Side-chain substitutions in a minibinder against an F420-dependent oxidoreductase

The residue to get your bearings from is a tyrosine on a target loop, whose ring offers a surface to pack against and whose hydroxyl can form hydrogen bonds. The target is a TIGR03619 family F420-dependent LLM class oxidoreductase from Pseudonocardiaceae, possibly just one domain of it, and the binder has 80 residues. Nothing here is measured in a lab: every structure and every outcome is a computed prediction.

Target sequence: MDVEVVLPDESPAMAPETLVTLAEEAERLGYRTAYLPDHLLPPAAYGDTYGGVYEPLVTLAHLAARTSTIRLGTSVLVLPMRSPFVVAKQVATLDRLSGGRTVLGVGVGWDAEEFAAVGADFASRGARTDEDIRLLRHLFRGGGPFRGRFRDVARGVFAPVPERPIPIMVGGRAGPRCGAPPSWPTSGRAWASRRRTSPAASLACAP

Starting binder: MKKTEEFKDLIQVIKPDKLEVEIYKKDGTLVLRTTIKNLSEEERKNYDKEIEKIMKMAVALYAVLNGLDADEFIKEVFNE

Backbone model:
Amino acid sequence: MDVEVVLPDESPAMAPETLVTLAEEAERLGYRTAYLPDHLLPPAAYGDTYGGVYEPLVTLAHLAARTSTIRLGTSVLVLPMRSPFVVAKQVATLDRLSGGRTVLGVGVGWDAEEFAAVGADFASRGARTDEDIRLLRHLFRGGGPFRGRFRDVARGVFAPVPERPIPIMVGGRAGPRCGAPPSWPTSGRAWASRRRTSPAASLACAP
Amino acid sequence: MKKTEEFKDLIQVIKPDKLEVEIYKKDGTLVLRTTIKNLSEEERKNYDKEIEKIMKMAVALYAVLNGLDADEFIKEVFNE
Repeated sequence: MDVEVVLPDESPAMAPETLVTLAEEAERLGYRTAYLPDHLLPPAAYGDTYGGVYEPLVTLAHLAARTSTIRLGTSVLVLPMRSPFVVAKQVATLDRLSGGRTVLGVGVGWDAEEFAAVGADFASRGARTDEDIRLLRHLFRGGGPFRGRFRDVARGVFAPVPERPIPIMVGGRAGPRCGAPPSWPTSGRAWASRRRTSPAASLACAP
Repeated sequence: MKKTEEFKDLIQVIKPDKLEVEIYKKDGTLVLRTTIKNLSEEERKNYDKEIEKIMKMAVALYAVLNGLDADEFIKEVFNE
């Protein structure tokens, strides 16, 4: 069994040393993977709770220097809001710096206003993400010519080449930005004794 | 003691279909999300025990987030 966690780094008040301590403790407790979310310019309501946070790839590089065995990843990086060439370089570098502990979770995103602000095309985000995943895998094998709908690479080599395949996970998990969590009972203080099944998380994440 | 009382207002949510365990504040704010993968057939047979272990791991990180000693906080929360 593998236990994984999304670190709660979204608070505007999150201190870097608290985040480092969380990653170190997650490793000590036997977590297999720690993930960071991705938000560049979230809506204010989301940003007050989850979005006042560090850029995930830069932060993971810092956490990689402070940990030894825990895998470090994104859940999820909004790939079509960034250059896939910059992402590929950042991810391959993080994998080398961490000794092969990188996990790349990618998503298409849901915030049209955020896309507009960064100059990314919201309507094509799905097709761009599909192509950019293929491009990332191509670059991680050393690069060379690549031809797609949105990207053409006539020539060039890519380094560092990951020593082992970097796991790339494609998911609709964008975090809890699309709605409220499941409704809670109004009675009882049953933190340790209260358990329930909730299907609502997938609905909360759909744009 | 204040932190222990605050935790008594937190809600544990188990999502079997997603293999997730989440901790929410009473106001609906997500505090922590823990995901479970690669569950063995034996571990599936002992799911209730595995969930208790994973919830303790999540509560330990909650303690760290709030500047508490994780081992002491677990003892208080789980009456150990």

That tyrosine is Tyr31. In the starting model, the binder's first helix lies across it and the neighbouring target helix, with binder Leu61 among the target's Val5, Leu22, Glu25, Ala26, Leu29 and Tyr31. The binder's fourth strand pairs with the target's N-terminal strand, through backbone hydrogen bonds from binder Arg33, Thr35 and Lys37 to target Val6, Glu4 and Asp2. Each step below makes its substitutions in the binder, starting from the best design so far.

The first step changes leucine 61 to phenylalanine and leucine 65 to histidine. This mutant should bind far less avidly than the starting design. Leu61 fills the hollow beside target Tyr31, and Leu65 rests on target Pro8 and Leu22. The variant has no reliable placement, so its contacts are unknown. A rigid ring may crowd the hollow, or polar histidine may suit the greasy patch poorly.

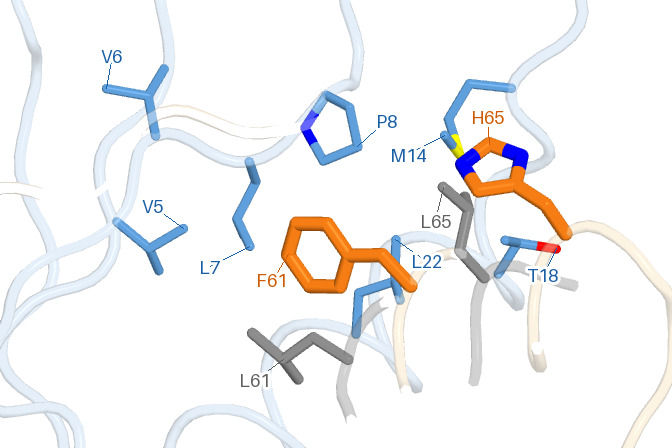
Leucine 61 to phenylalanine and leucine 65 to histidine near target Val5, Pro8 and Leu22, with old side chains gray, new ones orange and target residues blue. The close-ups each come from a single predicted structure, whose polar contacts are dashed; the description keeps to bonds found in a majority of the models.

With phenylalanine 7 to tyrosine and alanine 60 to glutamine, predicted affinity stays about where it was. Neither ring at position 7 holds a steady target contact. Gln60 leans on target Leu29 as the alanine does, although binder Leu61 loses touch with target Leu22. Position 60 probably has room for a longer, polar side chain.

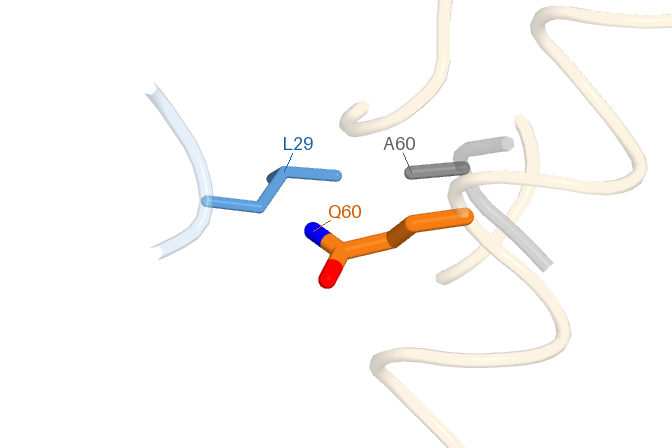
Alanine 60 to glutamine, beside target Leu29.

Following threonine 29 to tyrosine and alanine 58 to tryptophan, modelled affinity turns out much lower. Thr29 only grazes target Thr49 and Tyr50, and the tyrosine finds no lasting partner. Position 58 keeps its backbone hydrogen bond to target Tyr31, but the binder docks differently. Tryptophan may be too bulky so close to the target, though either substitution could be responsible.

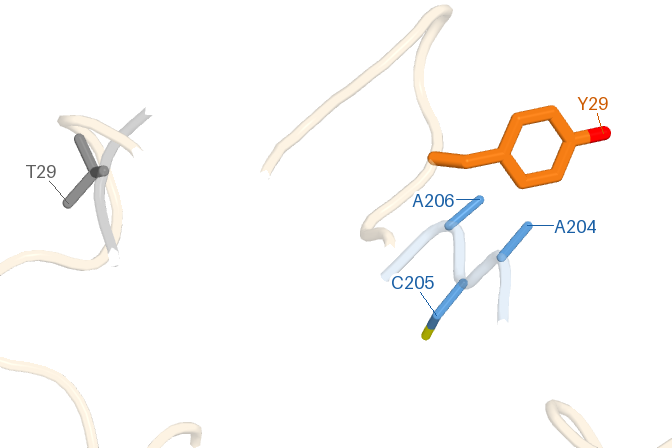
Threonine 29 to tyrosine near target Ala204, Cys205 and Ala206, with the old binder overlaid on the new pose.

The computed verdict on glutamine 12 to serine and glutamate 76 to phenylalanine is essentially unchanged binding. Ser12 lies against target Trp191 as the glutamine does, while position 76 has no steady contact either way. A shift in pose adds a backbone hydrogen bond from binder Gly28 to target Tyr50, with no evident benefit.

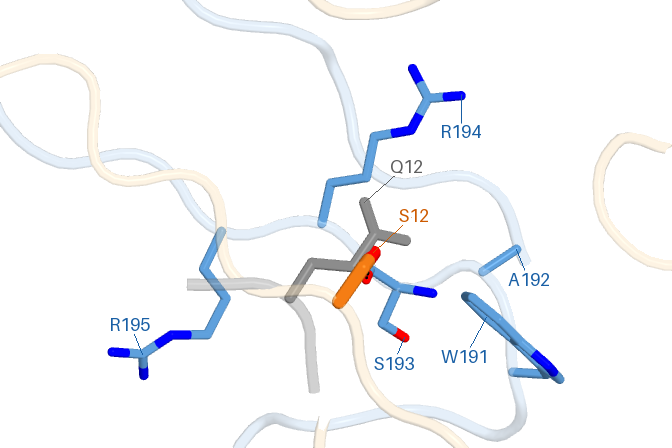
Glutamine 12 to serine, alongside target Trp191 through Arg195.

Changing glutamine 12 to phenylalanine and leucine 61 to tryptophan seems to hurt predicted binding badly. Phe12 loses target Trp191. In a different docking arrangement, Trp61 touches target Pro8 and Leu22 and gives up the rest of the leucine's hollow. Both aromatics tried at 61 accompany large losses, which suggests a leucine-sized space, although neither is tested alone.

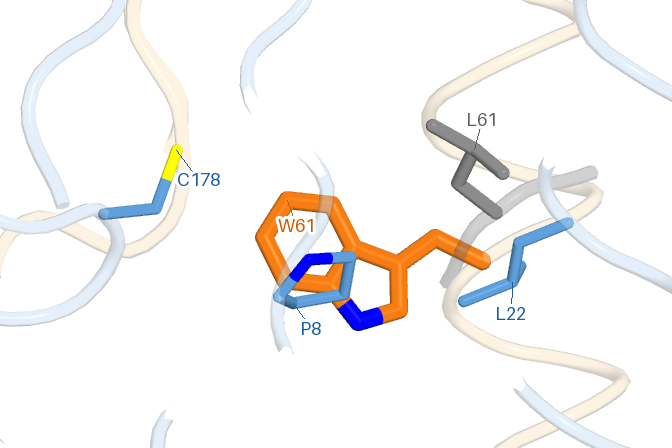
Leucine 61 to tryptophan near target Pro8, Leu22 and Cys178, with the old binder overlaid on the new pose.

The variant with tyrosine 24 to phenylalanine and valine 77 to isoleucine is predicted to be about as able to bind as the best design so far. Position 24 lets go of target Pro181 and Trp184, and position 77 loses its faint touch on target Trp191. Binder Val13 also leaves target Trp184 as the pose shifts. These contacts appear dispensable.

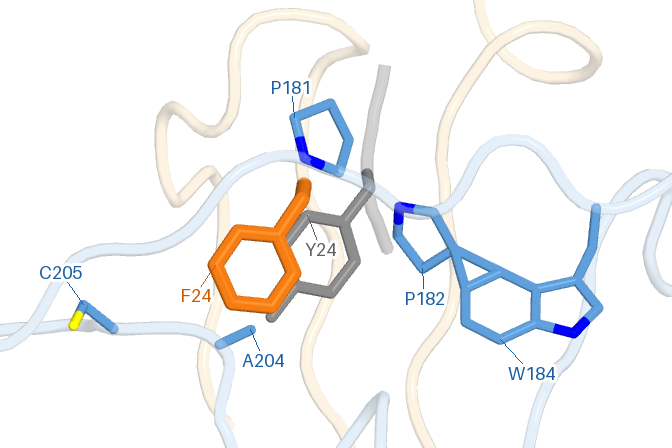
Tyrosine 24 to phenylalanine, near target Pro181, Pro182 and Trp184.

The mutant with arginine 33 to valine and threonine 34 to tyrosine should bind much less avidly than the best design so far. Val33 keeps the backbone bond to target Val6 and removes a positive charge near target Arg173, which ought to be welcome. Tyr34, however, lies on target Val3 and Val5, whereas the threonine meets target Tyr31. The pose shifts and binder Val13 loses target Trp184. A large ring may fit poorly here, but the arginine could also matter.

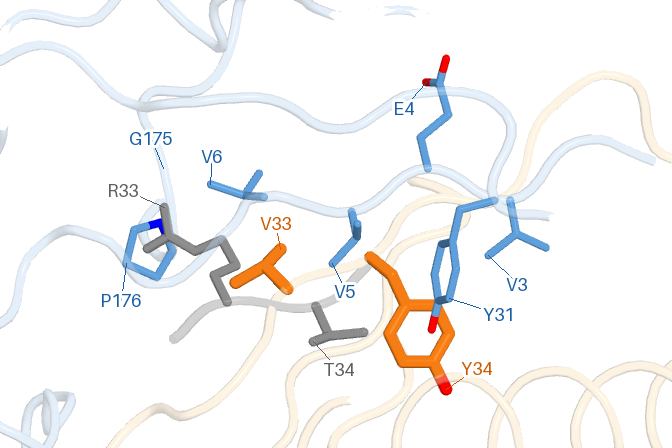
Arginine 33 to valine and threonine 34 to tyrosine, near target Val3, Val5, Val6 and Tyr31.

With tyrosine 24 to isoleucine and leucine 65 to valine, predicted affinity falls steeply. The original residues cover target Pro181 and Trp184, and Pro8 and Leu22, respectively, while the variant cannot be placed with confidence. Valine may be too short to reach its patch, or the binder's third strand may need a ring at 24.

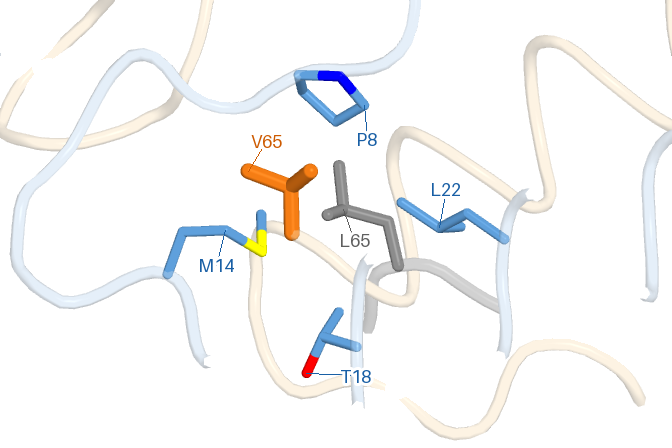
Leucine 65 to valine, near target Pro8, Met14, Thr18 and Leu22.

After threonine 4 to isoleucine and leucine 10 to phenylalanine, modelled affinity comes out higher. Neither original residue has a steady target contact. Ile4 just brushes target Arg196, Phe10 gains no partner, and binder Val13 leaves target Trp184 as the pose shifts. The contacts do not explain the gain. Both substitutions are carried forward in the new best design so far.

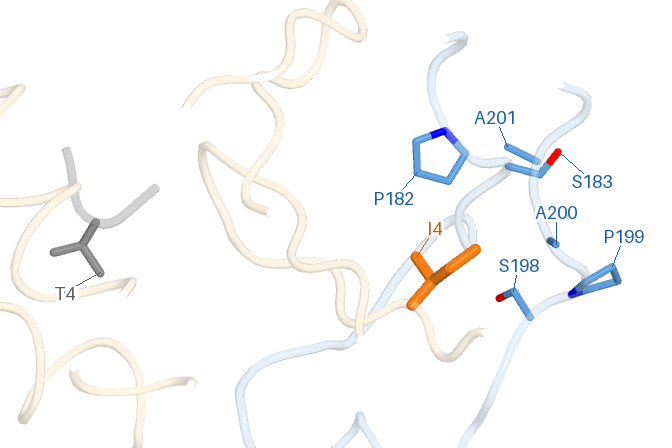
Threonine 4 to isoleucine near target Pro182, Ser183 and Ser198 through Ala201, with the old binder overlaid on the new pose.

For lysine 2 to tyrosine and leucine 65 to phenylalanine, the computed verdict is improved binding. Position 2 loses a glancing contact with target Ala201. Phe65 keeps target Pro8 and trades Leu22 for Met14, whose flexible sulfur-bearing side chain often packs well against rings. The shifted pose also brings binder Glu6, Val13 and Val31 onto target Thr186, Trp184 and Pro8, respectively. A large nonpolar residue at 65 would fit the earlier histidine and valine results, though Tyr2 may share the credit. Both substitutions are kept.

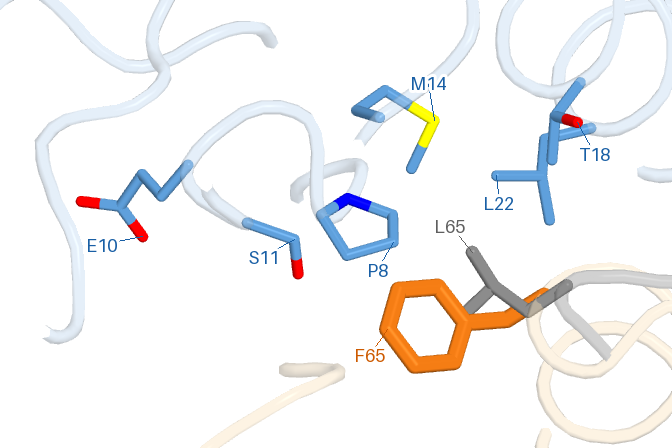
Leucine 65 to phenylalanine, near target Pro8, Met14, Thr18 and Leu22.

Changing lysine 15 to tyrosine and leucine 30 to phenylalanine looks very damaging to predicted binding. Lys15 has no steady target contact, whereas Leu30 sits against target Tyr50 and Arg177 and hydrogen-bonds to Tyr50 through its backbone. No trustworthy pose emerges, so this step cannot show which substitution is responsible.

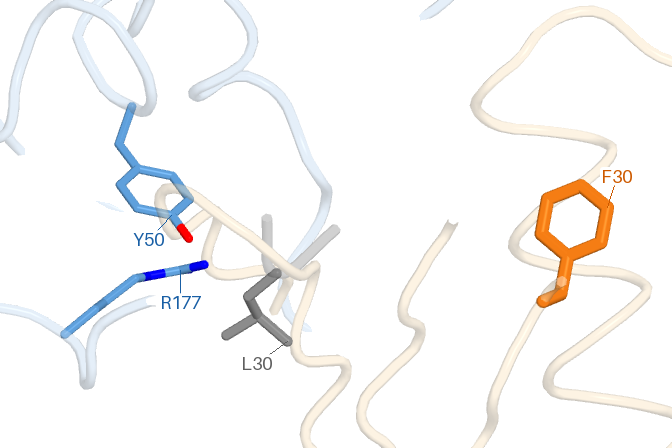
Leucine 30 to phenylalanine near target Tyr50 and Arg177, with the variant overlaid on the earlier design's pose.

The variant with lysine 15 to tyrosine and threonine 29 to valine is expected to be far less able to bind. Position 15 again lacks a steady partner. Thr29 now rests on target Thr49 and Tyr50, but Val29 ends up against target Asp2 and Glu4 in a different docking arrangement. Tyr15 is common to this loss and the previous one, though both replacements of Thr29 also accompany a changed pose.

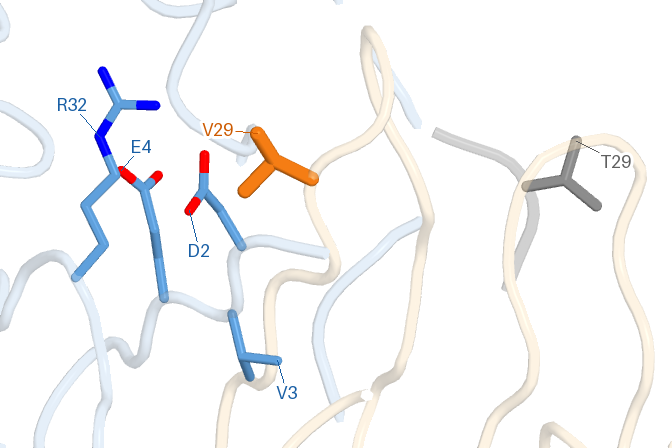
Threonine 29 to valine near target Asp2, Val3 and Glu4, with the old binder overlaid on the new pose.

The mutant with leucine 30 to phenylalanine and threonine 34 to valine should bind much as the best design so far does. Phe30 keeps the packing and backbone bond with target Tyr50 but drops Arg177. Val34, similar in shape to threonine, keeps target Tyr31 and adds Val5. Binder Glu6 and Met57 lose target Thr186 and Leu29. Since Phe30 is tolerated here, Tyr15 becomes the likelier cause of their joint loss, for reasons the contacts do not reveal.

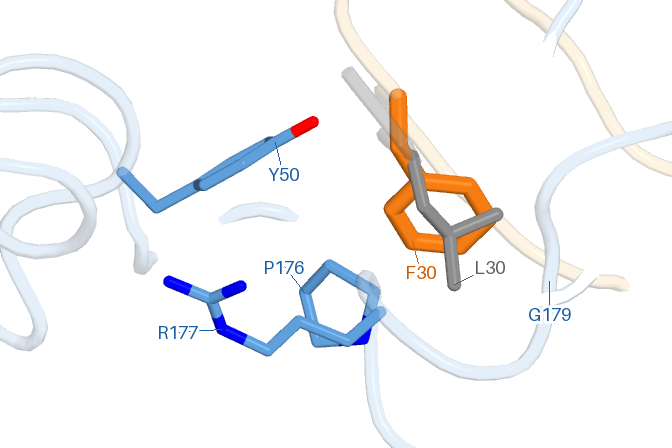
Leucine 30 to phenylalanine, near target Tyr50, Pro176 and Arg177.

With glutamate 6 to alanine and leucine 30 to arginine, predicted affinity falls. Ala6 touches target Pro185 in place of the hydrogen bond to Thr186. Arg30 forms a salt bridge with target Glu10 but abandons Tyr50 and Arg177, and binder Ile54 and Met57 lose target Met1 and Leu29. The previous step loses the Thr186 contact harmlessly, so I suspect that the salt bridge is a poor exchange for nonpolar packing on Tyr50.

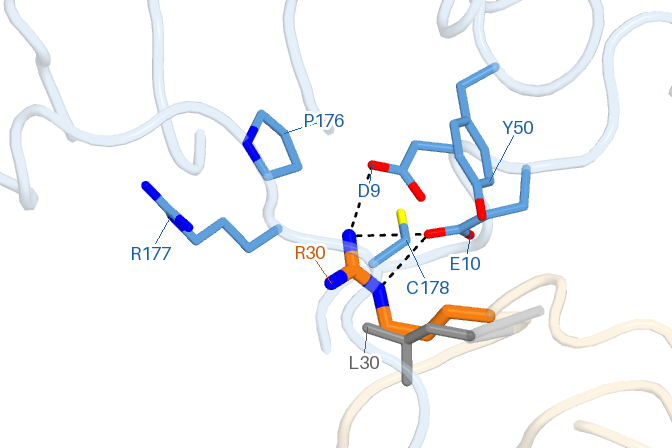
Leucine 30 to arginine, near target Glu10, Tyr50 and Arg177.

Modelled affinity following phenylalanine 7 to valine and leucine 39 to asparagine turns out lower. Position 7 has no steady contact either way, while polar Asn39 gives up the leucine's hold on target Met1. In the shifted pose, binder Thr34 hydrogen-bonds to target Tyr31 and binder Lys53 reaches Met1. However, binder Glu6 and Leu32 lose target Thr186 and Pro8, and binder Lys37 loses its salt bridge to target Glu4. Poorer cover for Met1 is one plausible cause, and a binder core weakened at 7 is another.

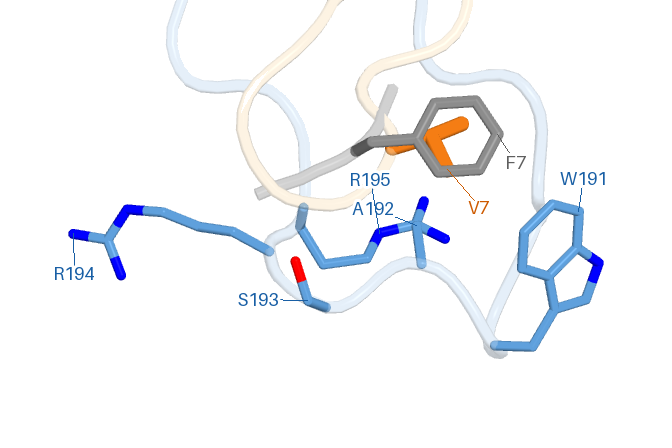
Phenylalanine 7 to valine, near target Trp191 through Arg195.

The computed verdict on lysine 3 to glutamate and phenylalanine 7 to tyrosine is no real change in binding. Neither original residue has a steady contact. Glu3 gains a salt bridge with target Arg196, and Tyr7 skims target Trp191 and Ser193. Binder Glu5 reaches target Arg194, while binder Thr29 leaves target Thr49. An exposed charge pair may add little because water competes for both partners.

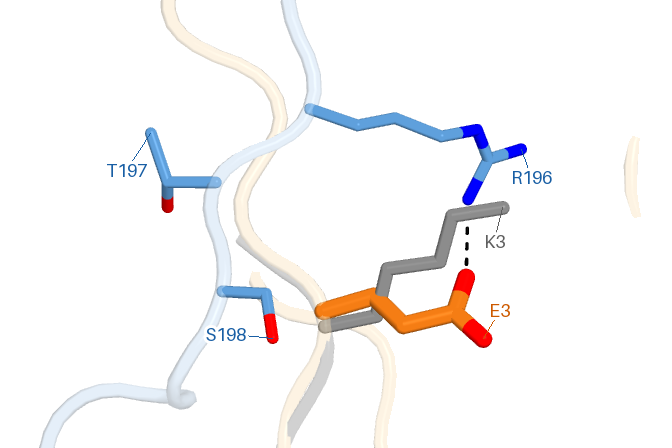
Lysine 3 to glutamate, near target Arg196, Thr197 and Ser198.

Changing glutamate 5 to lysine and glutamate 43 to aspartate seems to do little to predicted binding. Position 5 has no steady partner with either charge. Asp43 preserves the packing on target Met1 and the hydrogen bond to its backbone, so the shorter acid apparently suffices. Binder Asn38 gains a backbone bond to Met1, while binder Glu6 loses target Thr186.

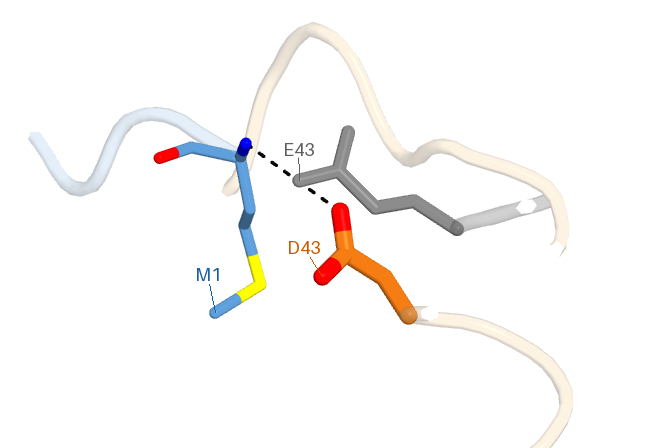
Glutamate 43 to aspartate, beside target Met1.

The variant with phenylalanine 7 to tyrosine and glutamate 50 to tryptophan is predicted to bind about equally well. Position 7 remains without a steady contact, and Trp50 lies on target Met1 as the glutamate does. Binder Asn38 gains its backbone bond to Met1, but binder Ile54 and Glu6 lose target Met1 and Thr186. The large ring may simply replace packing that is already there.

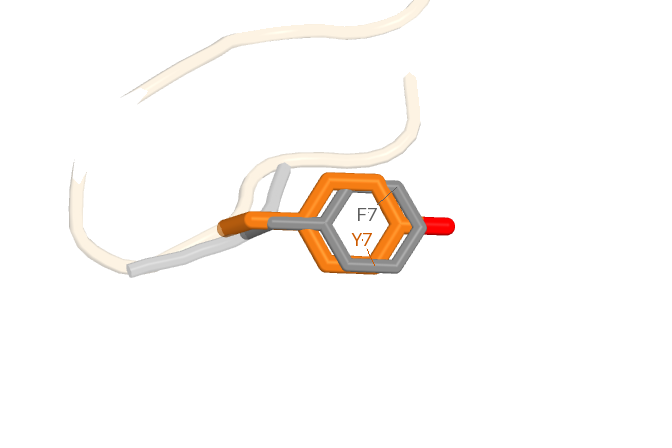
Phenylalanine 7 to tyrosine, with the old binder overlaid on the new pose and no target residue close enough to draw.

The best design overall carries lysine 2 to tyrosine, threonine 4 to isoleucine, leucine 10 to phenylalanine and leucine 65 to phenylalanine. It is predicted to bind better than the start, with a confidently modelled interface in which binder Ile4 joins Ile11 and Val13 on target Trp184.

Final binder: MYKIEEFKDFIQVIKPDKLEVEIYKKDGTLVLRTTIKNLSEEERKNYDKEIEKIMKMAVALYAVFNGLDADEFIKEVFNE

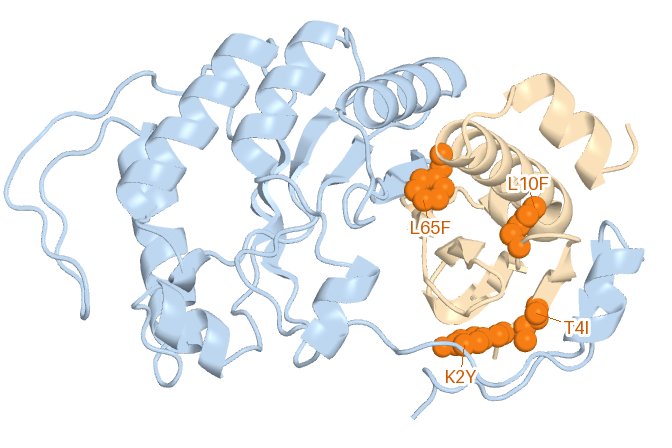
The whole final complex, with the target pale blue, the binder pale orange and side chains that differ from the start shown as orange spheres.

For this target, the predictions favor a binder strand paired with target Asp2, Glu4 and Val6, next to a helix offering nonpolar side chains of the right size. On the binder, that means leucine at 61 beside target Tyr31, phenylalanine at 65 over target Pro8 and Met14, and small residues at 34 and 58. They also favor leucine or phenylalanine at 30 against target Tyr50, threonine at 29, and nonpolar cover for target Met1 from Ile36, Leu39 and Ile54, with an acid at 43 bonding to its backbone.

Because the substitutions come in pairs, the warnings are inferences. The predictions argue against aromatics at binder positions 34, 58 and 61, histidine or valine at 65, tyrosine at 15, arginine at 30, asparagine at 39, and removing the rings at 7 and 24. Neither new salt bridge comes with a predicted gain, so well-fitted nonpolar packing looks the better investment.